Side-chain edits in a minibinder for a bacterial Nudix protein

The binder covers a varied surface on its target, a bacterial Nudix hydrolase domain-containing protein: a helix bearing aromatic side chains, a nonpolar patch rich in proline and methionine, and a cluster of charged residues. The 74-residue minibinder meets these with its helices and a long N-terminal loop.

Target sequence: MNDPRRYEAWSKHHTEFGETALIPAATVVVLRDGDAGLEVLMLRKNSKIVFGGMWVFPGGRVDSEDEIIDDKGDLDELATASKAAVRESAEEADISIDPNSLVWFSHWVPPPIVPKRFSTFFFATKVLEGERGNVVIDHGEITDHAWMQPSVALQRRDDAEIELAPPTWMTLTLLSSFSSVQDALDDLDKMDPIFYRTHMAKNNEGTVAMWEGDAGYEANDPDISGARHRLTMLDNKYFFEQTSD

Starting binder: MGDMPAKEDNLTMDELIPDDYRKNYYELLKGLSKEEQKEFFDFTIDPMPFFGYSDKQKELFKKFFEDLMKEVDS

All structures and effects on binding here are computed, not measured, and may be mistaken. Each round is compared with the parent sequence, the best design up to that point.

1. Q: If you try D3→G in the binder, what predicted outcome do you anticipate? A: Essentially no change. In the N-terminal loop, D3 hydrogen-bonds to target T168, whereas glycine holds no lasting contact and the binder shifts. That bond appears dispensable. The parent sequence stays.

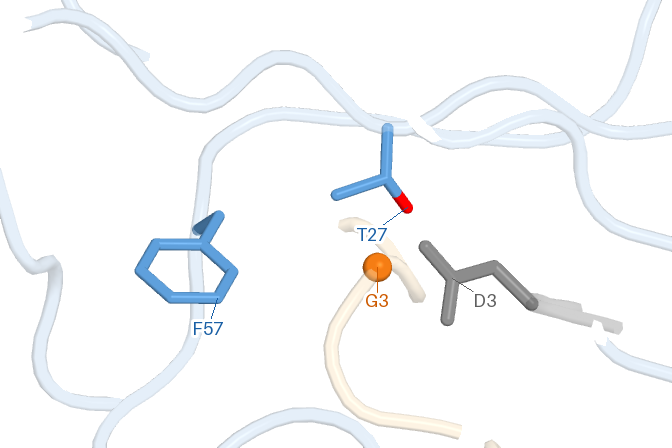
D3→G near target T27 and F57, with the old binder overlaid on the new pose; old residues are gray, new ones orange and the target's blue. In every panel, a dashed line is a polar contact in that particular model; the text goes by what most predictions agree on, which may be fewer bonds.

2. Q: Would D3→L with P47→V disrupt predicted binding? A: No, the pair greatly enhances it. L3 trades the bond to target T168 for nonpolar contact with A165 and P167. In helix 2, V47 touches target M200, as proline does. Both plausibly suit these greasy surroundings, though neither can be credited alone. Both edits are carried forward.

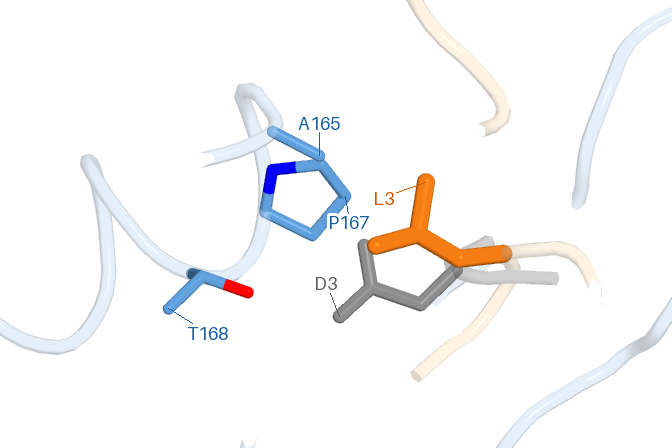
D3→L with target A165, P167 and T168.

3. Q: Can you tell me whether modelled binding gets worse or better with F61→D? A: Worse, most likely. In helix 3, F61 rests against target P115. Aspartate still reaches that proline and adds a salt bridge to target K116, but binder M4 and D9 lose their bonds to target K45. The new charge pair may not repay losing those bonds and the aromatic ring. The edit is dropped.

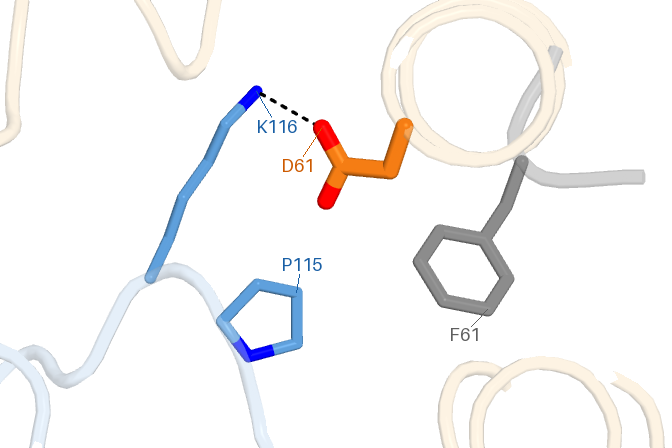
F61→D with target P115 and K116.

4. Q: Tighter or looser predicted binding after L28→I? A: Neither, really. In helix 1, L28 touches target H13 and bonds to it through the backbone. Isoleucine lacks that bond but contacts both H13 and F17, so either nonpolar shape seems acceptable. L28 stays.

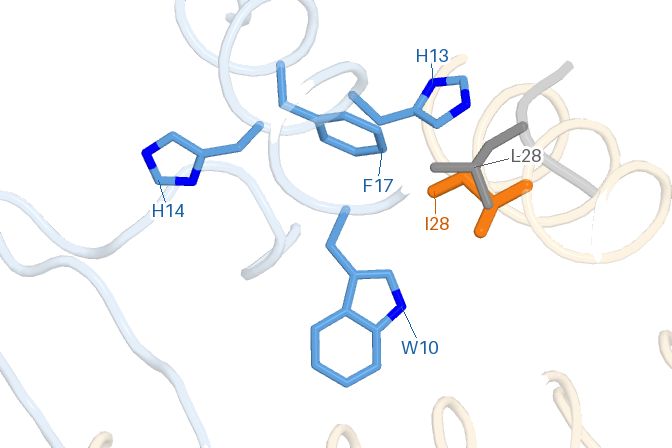
L28→I with target W10, H13, H14 and F17.

5. Q: If you try L3→H with F51→Y, what prediction do you anticipate? A: A decline. Binder residue 3 leaves target A165 and P167 for V56. In helix 2, residue 51 keeps target P111, V114 and M200 but loses P110. Both edits bring polar groups to nonpolar surfaces, a possible cost that cannot be divided between them. Neither is kept.

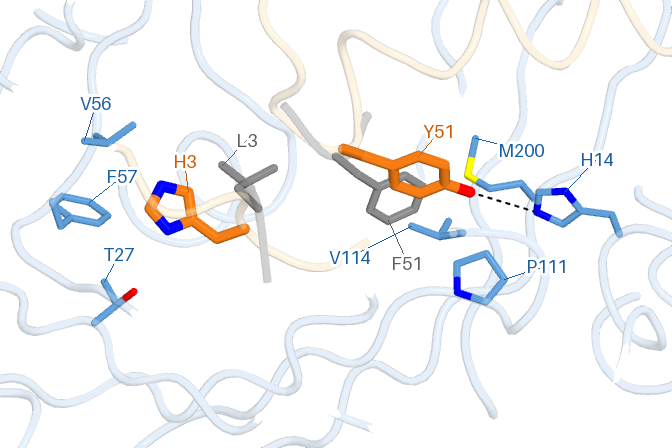
L3→H and F51→Y with target residues including V56, P111, V114 and M200.

6. Q: Would G31→K disrupt modelled binding? A: No, it enhances it. G31 in helix 1 has no steady partner, while lysine just grazes target E16. Nearby, binder N24 gains contact with target G18 and a hydrogen bond to the E19 backbone. Charge attraction may help, as may lysine's greater preference for helices, but so faint a contact leaves the cause uncertain. K31 joins the parent sequence.

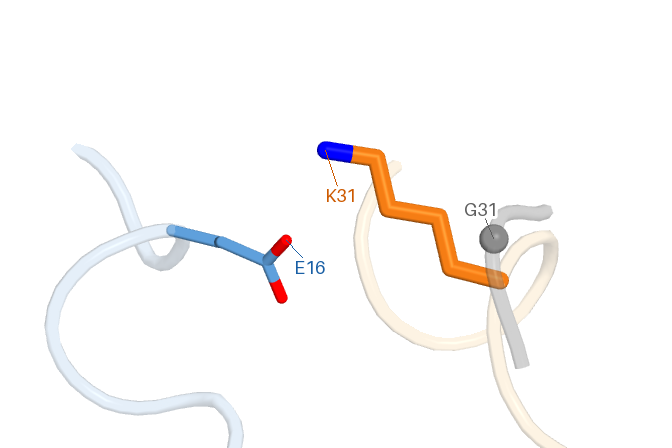
G31→K with target E16.

7. Q: Does predicted binding get worse or better with G2→F plus M4→F? A: Most likely neither. In the binder's loop, G2 only brushes the target, while F2 lies against target W108 and P167. F4 keeps methionine's backbone bond to target K45 and its contact with F118, adding K116. The extra contact brings no evident benefit, and neither edit is kept.

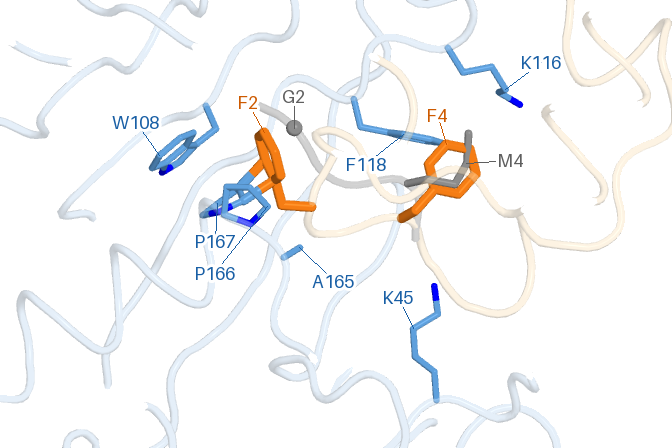
G2→F and M4→F near target K45, W108, K116, F118 and P167, with the old binder overlaid on the new pose.

8. Q: Tighter or looser computed binding after M4→S? A: Neither, really. Serine gives up contact with target F118 but preserves the backbone hydrogen bond to K45. Since methionine, phenylalanine and serine fare alike, the side chain here seems to matter little. M4 stays.

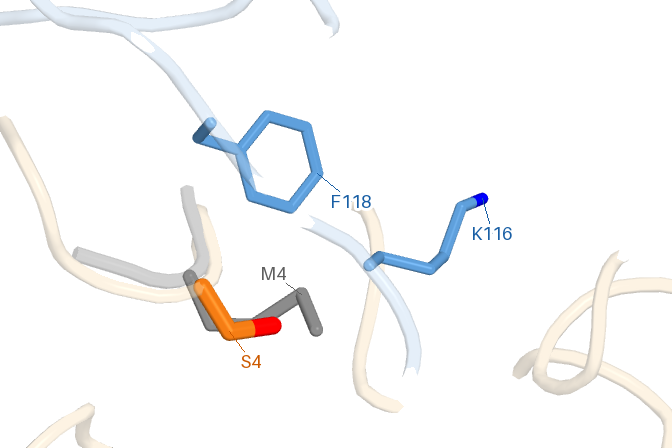
M4→S with target K116 and F118.

9. Q: If you try V47→K, what do you anticipate for modelled binding? A: A large decline. V47 sits against target M200, whereas lysine contacts T207 instead and the binder shifts. A long, charged side chain probably fits poorly on a nonpolar spot that accommodates proline or valine. The parent sequence keeps V47.

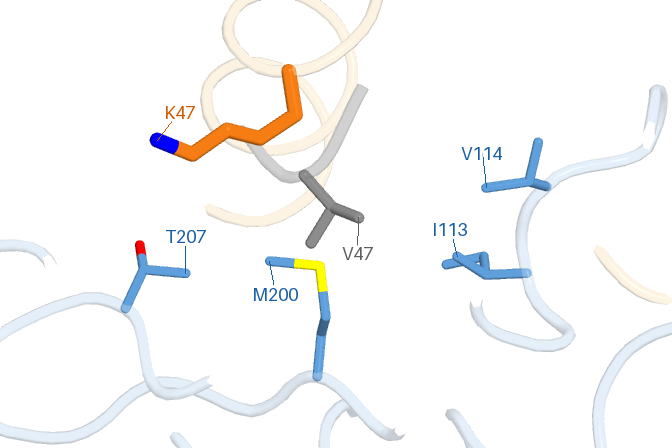
V47→K with target I113, V114, M200 and T207.

10. Q: Would F50→H disrupt binding? A: No, predicted binding looks undisturbed. In helix 2, F50 touches target P166, T207 and M233. Histidine retains P166 and M233, suggesting that a smaller, more polar ring can do much the same job. F50 stays.

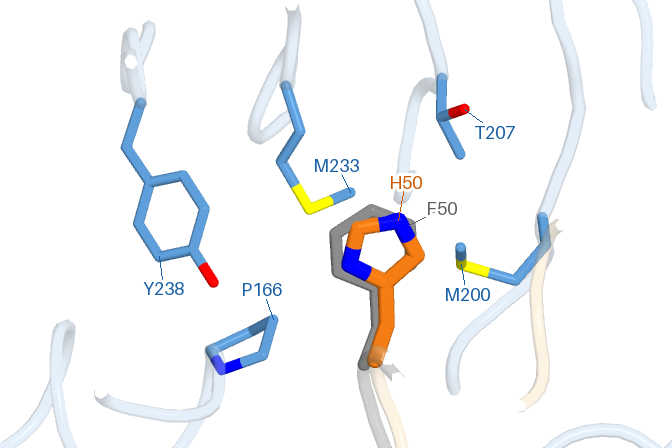
F50→H with target P166, M200, T207, M233 and Y238.

11. Q: Can you tell me whether computed binding gets worse or better with N24→S? A: Most likely neither. In helix 1, N24 hydrogen-bonds to the backbone of target G18 and E19. Serine bonds to target H13 and H14 instead, still touching F17. One set of polar contacts apparently substitutes for the other. N24 stays.

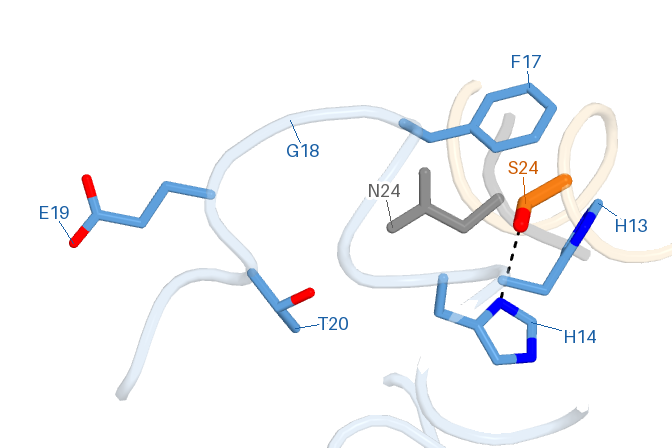
N24→S with target H13, H14, F17, G18 and E19.

12. Q: Tighter or looser predicted binding after M1→L with G52→Q? A: Looser. Binder residue 1 loses target W108, keeps P166 and P167, and gains contacts including M200, A209 and M233. In the loop after helix 2, G52 skims target K45, while Q52 meets M54 and A165. Elsewhere, binder L3 loses target A165 and binder F51 loses target P110. The new side chains may displace useful neighbours, but the contacts do not settle the cause. Both edits are dropped.

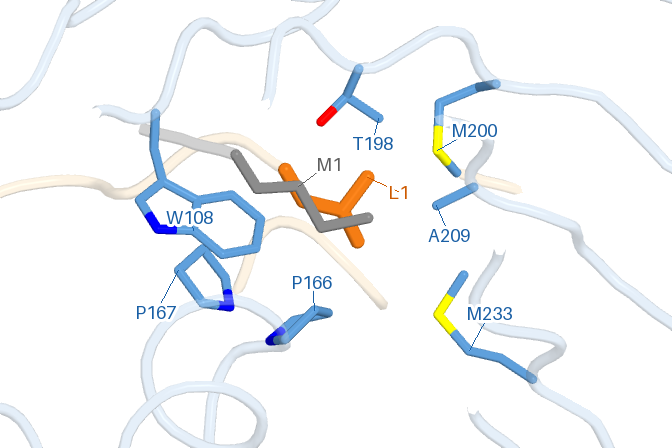
M1→L with target residues including W108, P166, P167, M200 and M233.

13. Q: If you try A6→L, what predicted outcome do you anticipate? A: Essentially no change. In the N-terminal loop, A6 touches target K45, and leucine also reaches V56 and I142. Binder M4 loses its backbone bond to K45, however, so gains and losses may cancel. A6 stays.

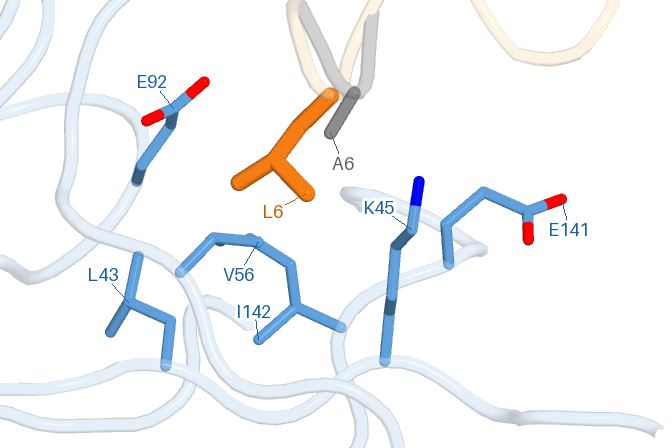
A6→L with target residues including K45, V56 and I142.

14. Q: Would P49→K disrupt computed binding? A: No, it enhances it. P49 in helix 2 makes no lasting contact, whereas lysine hydrogen-bonds to target N236. The binder shifts, and its Y25 gains contact with target H14 and a bond to the I113 backbone. The new bonds may help, as may freeing the helix from proline's constraints. K49 is carried forward.

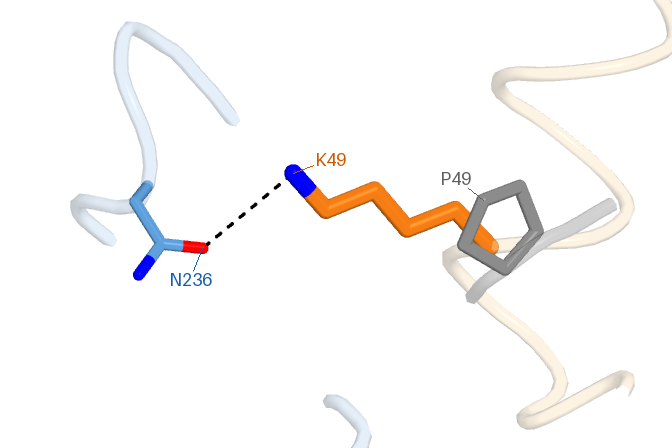
P49→K with target N236.

15. Q: Does modelled binding get worse or better with D46→I? A: Most likely neither. In helix 2, D46 forms a salt bridge with target K202 and a hydrogen bond with T207. Isoleucine loses both but still touches T207. Those polar bonds may offer little advantage over bonds to water. D46 stays.

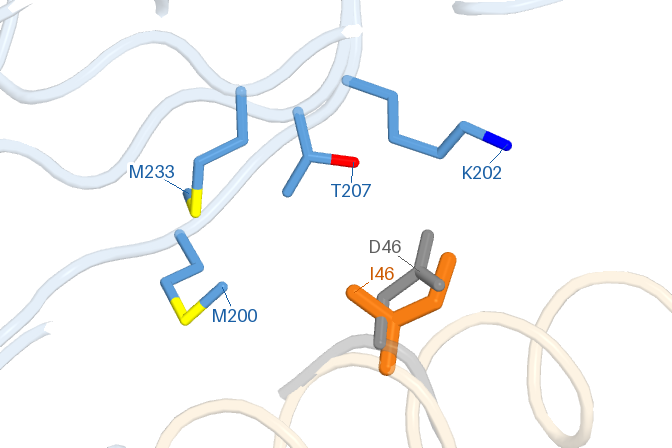
D46→I with target M200, K202, T207 and M233.

The best design in the series carries D3→L, G31→K, P47→V and P49→K, and is predicted to bind far better than the starting binder.

Final binder: MGLMPAKEDNLTMDELIPDDYRKNYYELLKKLSKEEQKEFFDFTIDVMKFFGYSDKQKELFKKFFEDLMKEVDS

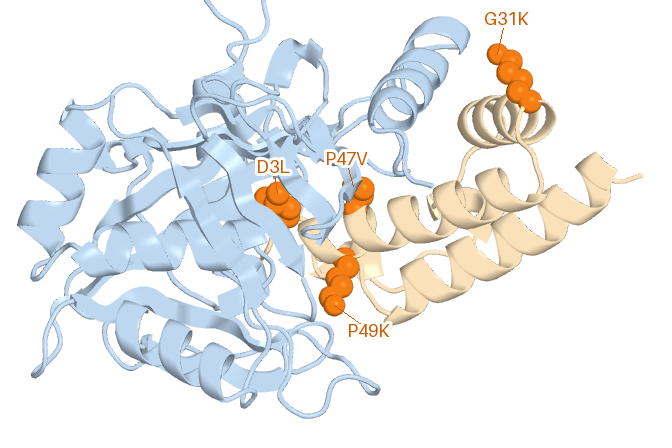
The final complex, with the target pale blue, the binder pale orange and side chains that differ from the start as orange spheres.

What does this target want from a binder? The predictions favor nonpolar side chains at binder positions 3 and 47, where leucine and valine together give the largest gain. In the final model, L3 meets target W108, F122 and P167, while V47 meets target P111, V114 and M200. They also favor lysine over glycine at helical position 31 and over proline at 49.

Aromatic binder residues carry much of the remaining modelled interface: F40 and F43 against target W10, F50 and F51 around target P167, and F61 against target P115. Binder K7, E8 and D9 pair with opposite charges on the target, at E88 and E91, R61, and K45 respectively, though no round edits them. Binder positions 2, 4, 6, 24, 28, 46 and 50 tolerate the alternatives tried.

The predictions disfavor lysine at binder position 47 and aspartate at 61, both charges set against nonpolar surface, along with the pairings of H3 with Y51 and L1 with Q52. An added contact or salt bridge is not enough by itself to improve predicted binding.